# Substitutions in a minibinder against a Eubacteriales SCP2 domain-containing protein

The binder covers an exposed strand edge and the neighbouring helices of an SCP2 domain-containing protein from Eubacteriales. This surface offers backbone hydrogen bonds, a hydrophobic patch and several charged side chains.

Target sequence: MPMKKERLYRAKLRFQRAVCSLVLTCLSRALRGLERCDSRVRGEMAQWPEGFCISMELPGGPALRLRHTKSKGLVPAGGPVHPDVAIRFKSVQDAFYLCTGRLGVAGAYAQHRFVLRGNVSSVMGFVRCVDIAEGYLFPRFWARRILKEVPFHEVPAVRVYLAVLLGK

Starting binder sequence: DSEVVETPNGMRGTYRLTDSNGNVYDVEMIAIPEDGDNVTLPFRYRGPESDEEIRRQVLMEFFDFMERFEDRLERRRRQ

Structure prediction before any mutation:
Amino acid sequence: MPMKKERLYRAKLRFQRAVCSLVLTCLSRALRGLERCDSRVRGEMAQWPEGFCISMELPGGPALRLRHTKSKGLVPAGGPVHPDVAIRFKSVQDAFYLCTGRLGVAGAYAQHRFVLRGNVSSVMGFVRCVDIAEGYLFPRFWARRILKEVPFHEVPAVRVYLAVLLGK
Amino acid sequence: DSEVVETPNGMRGTYRLTDSNGNVYDVEMIAIPEDGDNVTLPFRYRGPESDEEIRRQVLMEFFDFMERFEDRLERRRRQ
Repeated sequence: MPMKKERLYRAKLRFQRAVCSLVLTCLSRALRGLERCDSRVRGEMAQWPEGFCISMELPGGPALRLRHTKSKGLVPAGGPVHPDVAIRFKSVQDAFYLCTGRLGVAGAYAQHRFVLRGNVSSVMGFVRCVDIAEGYLFPRFWARRILKEVPFHEVPAVRVYLAVLLGK
Repeated sequence: DSEVVETPNGMRGTYRLTDSNGNVYDVEMIAIPEDGDNVTLPFRYRGPESDEEIRRQVLMEFFDFMERFEDRLERRRRQ
């Protein structure tokens, strides 16, 4: 039944886009909250030039564009920007693998699932911030189940989760 | 446990990582220079389910790779 297969495929893509949109939003809110409560993230963001822009895009959407200022922190940029760090995913499925912890579905990546662009030091700083945020965002039961192994946290993870939930 | 080679279009690094159980995996990183100080960095990771030791090692090797690439860019600019 070709219509049933097509509807399932479209539903799968819609689901994957929704998951990616959620994860990117959670990531942006976690980064914003972590600037307030994690000294490593705060130190990296303090080095960013005023108006530092980040763009994260999937083919056909969603796209997340962020701007950092000292007065407002990391907030949505509104419209198209000239990003200092750009992340482009090659497909919705590639973004989905990365957004779900890349290994949460027990698979191996093919090459080149996304591309980072930007100044080398800006890219390194952003990657450090994302790594810290991912450590807070992954609950033990759905990220990776390793007995006692948990990423180091400067602050309780619940504080980060509250920032994400409240949109802080 | 790394092999970093210069390519005509940039740099490629292969890093051998060991998970919490002693299993060994290879990670490949590719850097392609663009205009100015900008770089395009395909990220590739090929491993089993998420492992915190692997994730930590990937970041350490990513920063090592980036520092080597930055050095190469500086050398090319001077030549």

The binder's fourth strand lies along target residues F114 to G118, and its helix rests on V120, M124 and V127. It has 79 residues, so every higher number below belongs to the target. All structures and changes in binding are predictions, not measurements. Each round is compared with the baseline, the best design up to that point.

## Round 1: E34->Y and T40->D

Both original residues engage target R117, E34 through a salt bridge and T40 through a hydrogen bond. Replacing them is predicted to diminish binding.

The variant cannot be placed reliably on the target. Disturbing both partners of R117 is a plausible cause, and the starting design remains the baseline.

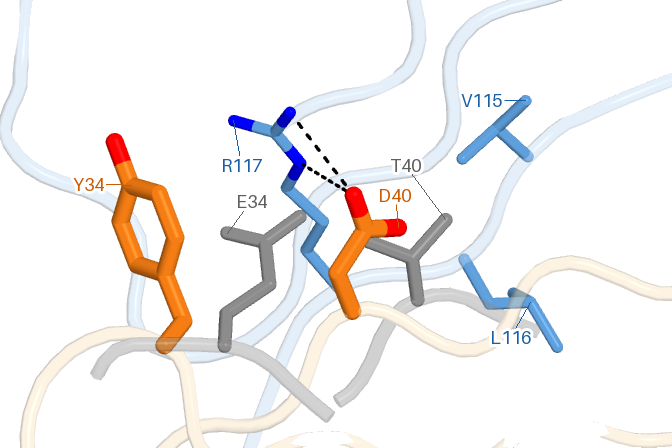
T40->D and E34->Y near target V115, L116 and R117, with old side chains in gray, new ones in orange and target residues in blue. Throughout, dashed lines are the polar contacts of just the one model drawn; only those that persist from model to model count as bonds in the text.

## Round 2: R46->L and E52->F

R46, on the fourth strand, has no stable target contact, while E52 in the helix forms a salt bridge with target R144. Predicted affinity is essentially unchanged.

Neither new side chain settles against the target. A salt bridge appears between binder R55 and target E134, perhaps offsetting the lost one. Neither substitution is kept.

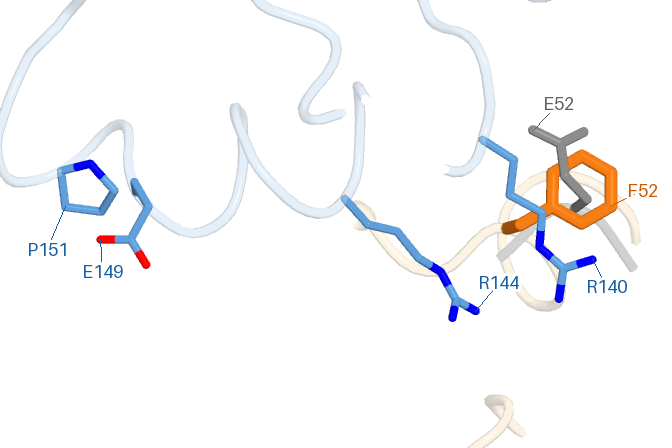
E52->F with target R140, R144, E149 and P151.

## Round 3: E34->Y, D37->W and L59->H

E34 pairs with target R117, loop residue D37 grazes G118 to V120, and L59 in the helix rests against D131. With all three replaced, predicted affinity decreases and the baseline stands.

No dependable pose emerges. E34->Y also features in round 1, which suggests that its salt bridge is useful to this baseline, but neither round isolates it.

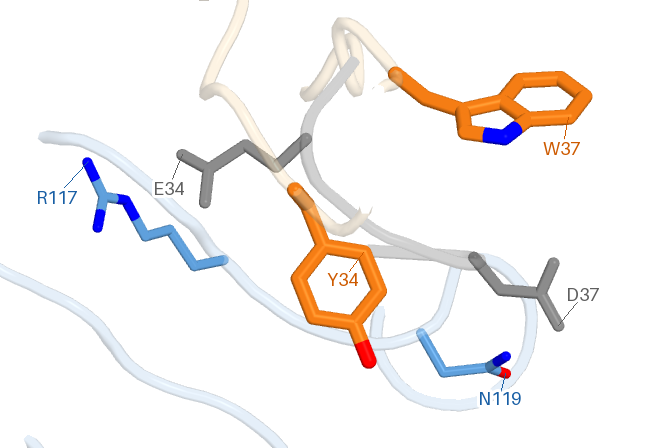
D37->W and E34->Y near target R117 and N119, with the variant overlaid on the earlier pose.

## Round 4: R46->W and M66->F

R46 lacks a steady partner, and M66 in the helix lies against target V120 and M124. The pair of substitutions is predicted to boost binding greatly, and this variant becomes the baseline.

W46 meets target Q111, and F66 reaches V123 as well as V120 and M124. The binder shifts, bringing R44 against target R113 and giving Y45 a backbone hydrogen bond with H112. The longer strand pairing may matter more than either new side chain itself.

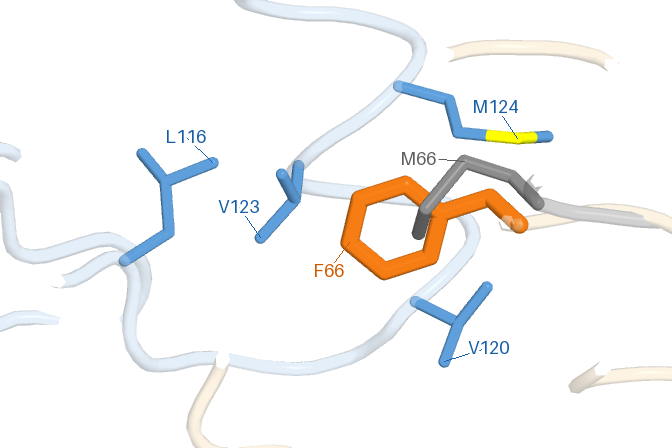
M66->F among target L116, V120, V123 and M124.

## Round 5: F62->M and F66->A

These phenylalanines sit a helical turn apart, F62 against target L116 and V127, and F66 against V120, V123 and M124. Predicted affinity decreases sharply, so both rings stay.

The variant has no trustworthy placement. Alanine is probably too short to cover the hydrophobic patch, and methionine may fill the space at 62 less well than a flat ring.

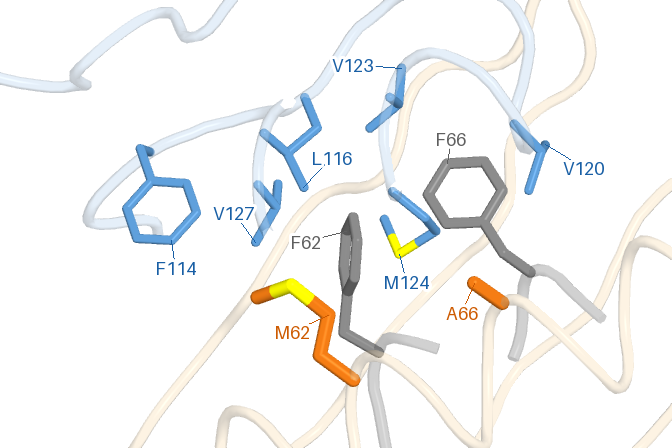
F62->M and F66->A with target F114, L116, V120, V123, M124 and V127.

## Round 6: R55->P, L59->A and F62->W

Along the helix, R55 forms a salt bridge with target E134 while lying near the like-charged R102. L59 contacts D131, and F62 contacts L116 and V127. The combination is predicted to diminish binding severely and is dropped.

Without a reliable pose, several causes remain possible: proline can distort the helix, alanine gives up packing, and tryptophan may crowd the space that phenylalanine fills.

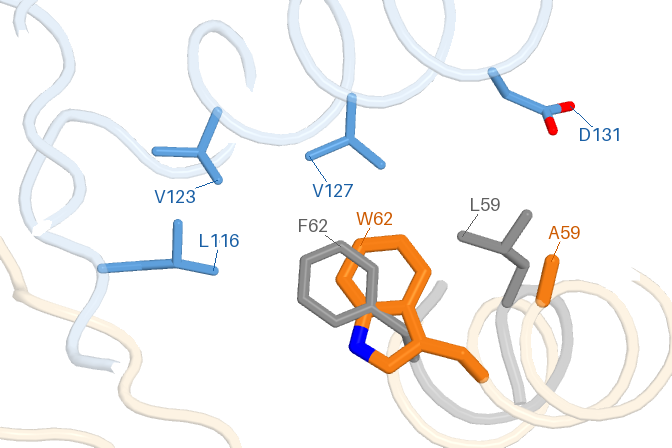
F62->W and L59->A near target L116, V123, V127 and D131, with the variant overlaid on the earlier pose.

## Round 7: W46->R and E70->R

W46 leans on target Q111, and E70, farther along in the helix, touches V120. Predicted affinity increases, and both arginines are carried forward.

The restored R46 only brushes Y109 to Q111, so the gain of round 4 does not seem to need tryptophan here. R70 still touches V120. These contacts do not explain the improvement.

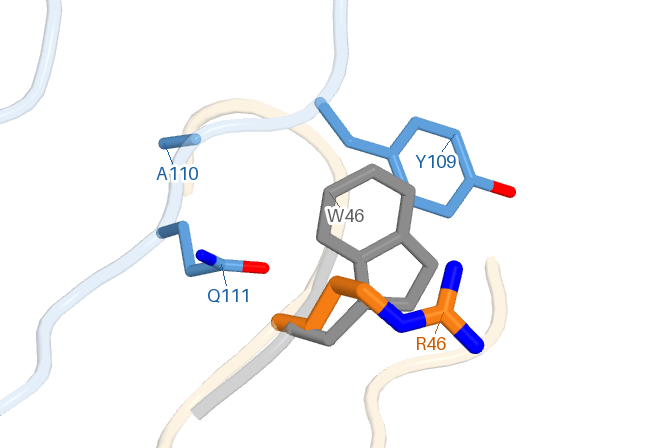
W46->R beside target Y109, A110 and Q111.

## Round 8: F62->V and F66->V

F62 covers target L116 and V127, while F66 covers V120, V123 and M124. Valine at both positions is predicted to diminish binding greatly, leaving the baseline as it is.

The bound arrangement is uncertain. Hydrophobicity alone appears insufficient, since valine has little reach and its branching near the backbone suits a helix poorly.

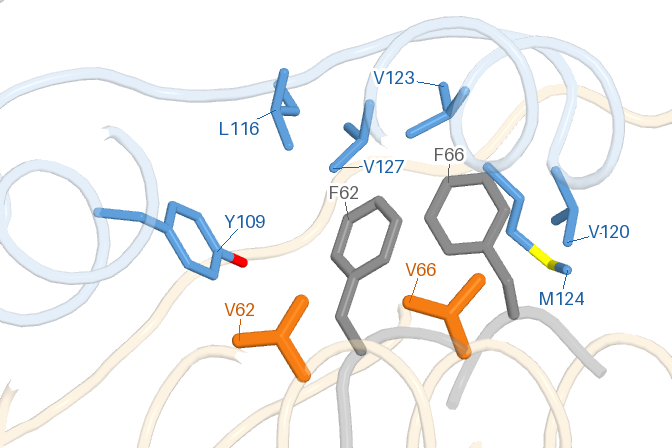
F66->V and F62->V with target Y109, L116, V120, V123, M124 and V127.

## Round 9: R44->S, S50->F and F66->M

R44 hydrogen-bonds to target Q111 and lies against R113, loop residue S50 skims R102, and F66 sits on V120, V123 and M124. Together the substitutions are predicted to boost binding, and all enter the baseline.

F50 rests on target H112, M66 keeps the ring's partners, and S44 makes only slight contact. Binder E49 now reaches G101 and the G104 backbone, while E52 forms a salt bridge with R102. A better-seated loop is a likely reason, perhaps helped by removing a positive charge beside R113.

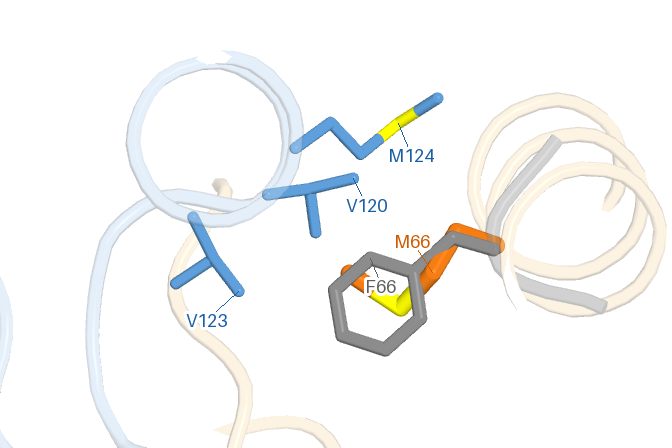
F66->M against target V120, V123 and M124.

## Round 10: F63->H and R70->M

In the helix, F63 contacts target M124, V127 and R128, while R70 touches V120 and hydrogen-bonds to S121. Predicted affinity holds about level, and the baseline is retained.

H63 keeps the same neighbours, suggesting that a more polar ring can serve here. M70 still reaches V120. The S121 bond and some contacts of binder Y45, E49 and R55 disappear without evident net cost.

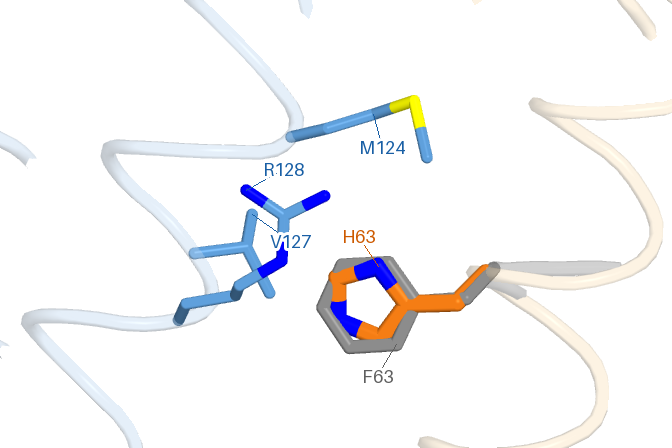
F63->H beside target M124, V127 and R128.

## Round 11: D37->N and E49->D

D37 makes a backbone hydrogen bond with target V120. E49 nestles against G101, G104 and A106 and hydrogen-bonds to the backbone of G104 to A106. These loop substitutions leave predicted binding much the same and are not adopted.

N37 preserves the backbone bond, and the shorter D49 bonds to V105 through G107. Either carboxylate can apparently accept hydrogen bonds from this target loop, although binder Y45 and R46 lose some packing.

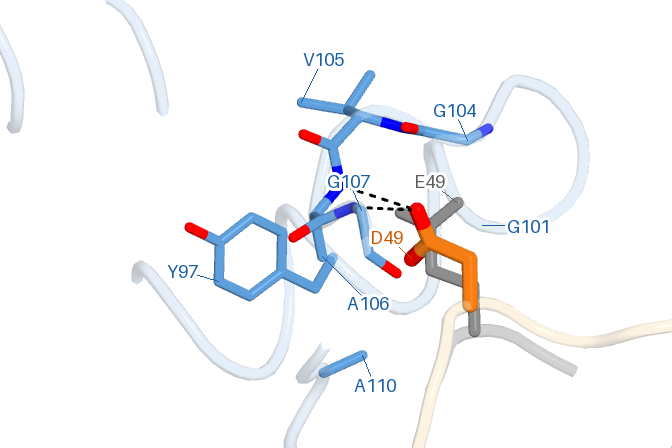
E49->D with target Y97, G101, G104 to G107 and A110.

## Round 12: T40->Y, E49->I and R55->D

T40 lies against target R117, E49 holds the G104 to A106 backbone, and R55 touches R102 and pairs with E134. Predicted affinity decreases steeply, and the variant is set aside.

The binder moves, losing the contacts of D37 and N38 with target G118 to V120. Y40 finds no steady partner, I49 meets Y97, R102 and L103, and D55 contacts L103 and the G104 backbone. Reversing the charge facing E134, removing the carboxylate at 49 and adding bulk at 40 could each contribute.

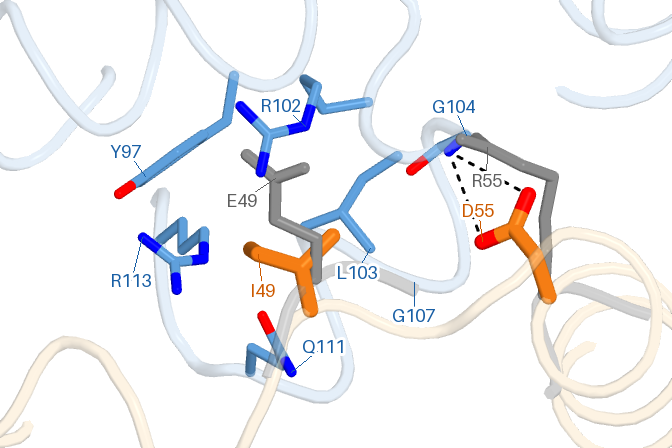
E49->I and R55->D with target residues including Y97, R102, L103 and G104.

## Round 13: S44->E, Y45->L and E49->H

S44 grazes target H112 and R113. Y45 contacts A110 and H112 and pairs with the H112 backbone, while E49 bonds to the G104 to A106 loop. Predicted affinity shows no clear change, so the baseline stays.

E44 lies against R113, L45 keeps the backbone bond, and H49 only skims A108 and A110. The loop hydrogen bonds seem dispensable in this combination, possibly offset by E44 and by a new contact between binder F50 and target G101.

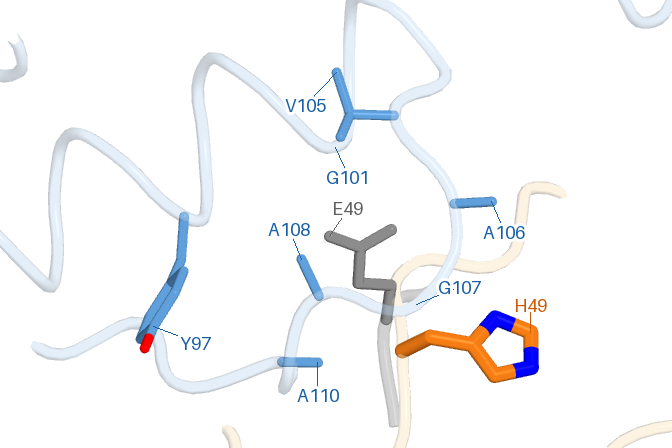
E49->H near target Y97, G101, V105 to A108 and A110.

## Round 14: D37->E and F62->G

D37 pairs with the backbone of target V120, and F62 sits against L116 and V127. The substitutions are predicted to diminish binding and are not kept.

E37 hydrogen-bonds to N119 instead, and G62 has no lasting contact. Binder M66 also loses V120, and E49 loses G104. Glycine probably leaves a hydrophobic gap and loosens the helix, though the change at 37 may share the cost.

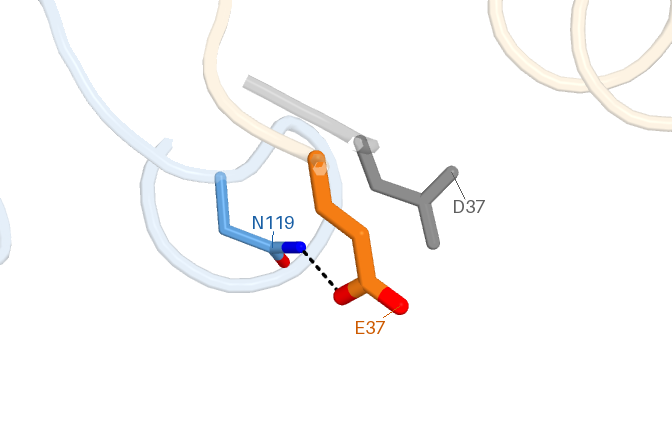
D37->E beside target N119.

## Round 15: V39->W and P48->I

V39, on the fourth strand, pairs with the backbone of target G118 and touches V120. Loop residue P48 brushes A108 and Y109. A large decrease in predicted affinity leaves the baseline in place.

In a shifted pose, W39 meets Y109 and L116, and the I48 backbone bonds to Q111. The backbone bonds from D37 to V120 and from L41 to L116 are lost. Tryptophan may be too bulky for the original strand alignment.

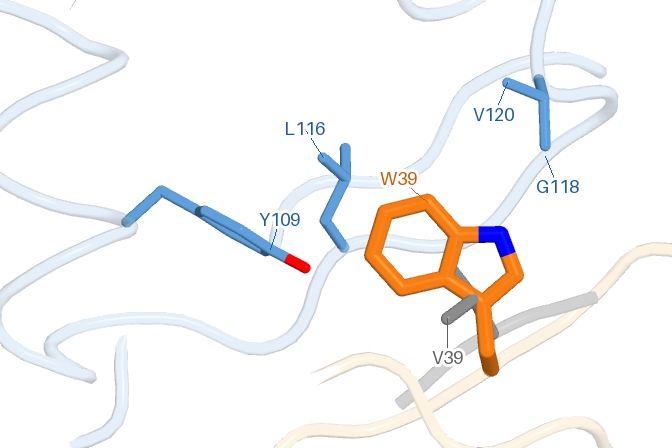
V39->W near target Y109, L116, G118 and V120, with the old binder overlaid on the new pose.

## Round 16: P48->S and F63->P

P48 makes glancing contact with target A108 and Y109, whereas F63 lies across M124, V127 and R128. This pair is predicted to diminish binding strongly and is discarded.

S48 has no stable partner, P63 scarcely reaches M124, and neighbouring F62 loses target L116. Since histidine is tolerated at 63, losing the ring and disrupting the helix is a plausible explanation, although a contribution from S48 cannot be excluded.

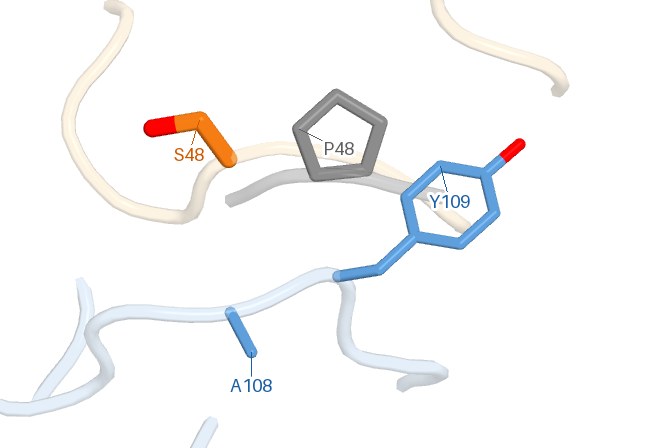
P48->S beside target A108 and Y109.

## Round 17: D37->F, S44->W and P48->Y

D37 bonds to the backbone of target V120. S44 lightly touches H112 and R113, as P48 does A108 and Y109. With aromatic residues at all three, predicted affinity decreases greatly, and none is retained.

The binder shifts so that F37 pairs with L116, while N38 and V39 lose contacts around G118 to V120. W44 has no steady partner and Y48 only grazes Q111. The added bulk probably favors a different, poorer strand alignment.

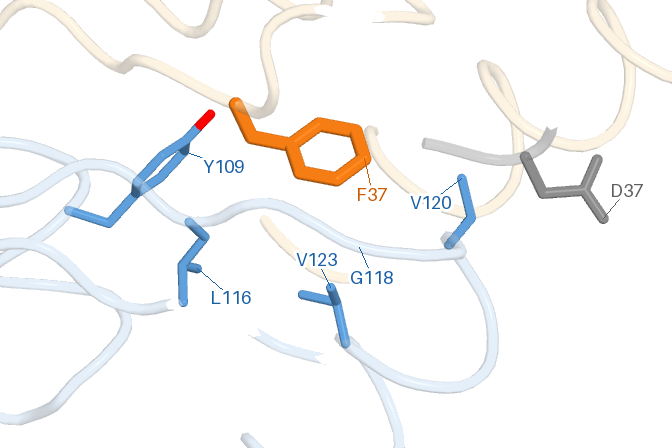
D37->F near target Y109, L116, G118, V120 and V123, with the old binder overlaid on the new pose.

## The resulting design and what the target wants

The best design is the variant from round 9. It differs from the start by R44->S, S50->F and E70->R, and has much higher predicted affinity and a confidently modelled interface.

Final binder sequence: DSEVVETPNGMRGTYRLTDSNGNVYDVEMIAIPEDGDNVTLPFSYRGPEFDEEIRRQVLMEFFDFMERFRDRLERRRRQ

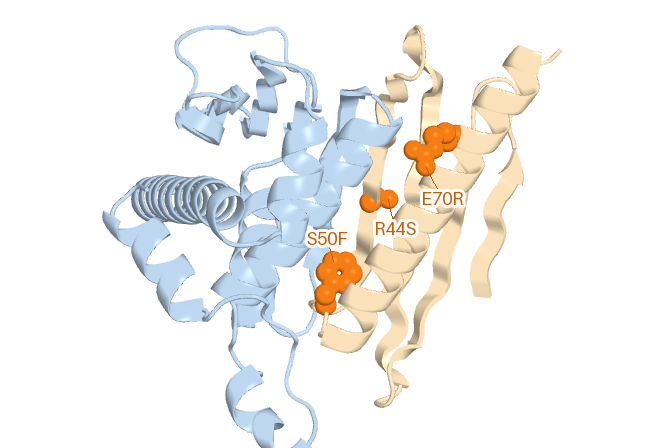
The whole final complex, with the target in pale blue, the binder in pale orange and side chains that differ from the start as orange spheres.

The predictions favor an extended backbone pairing, with binder D37, V39, L41, F43, Y45 and G47 meeting target V120, G118, L116, F114, H112 and A110 in turn. Side chains that preserve it, such as N37 and L45, are tolerated. Combinations that put large aromatics at 37, 39 or 40 fare poorly.

They also favor a helix that fills the hydrophobic patch: phenylalanine at 62 against target L116 and V127, a ring at 63 against M124, V127 and R128, and methionine or phenylalanine at 66 against V120, V123 and M124. Every variant lacking F62 has lower predicted affinity, though each carries other substitutions too.

Around this core, the favored design places F50 on target H112, E49 against the G104 to A106 backbone and R70 by V120 and S121, with salt bridges from E52 to R102, R55 to E134 and R56 to D131. Positions 44, 49 and 70 accept varied chemistry. The predictions argue against shrinking 62 and 66, putting proline in the helix or disturbing the strand alignment, and they suggest caution in replacing P48 or R55, which change only in unfavorable combinations.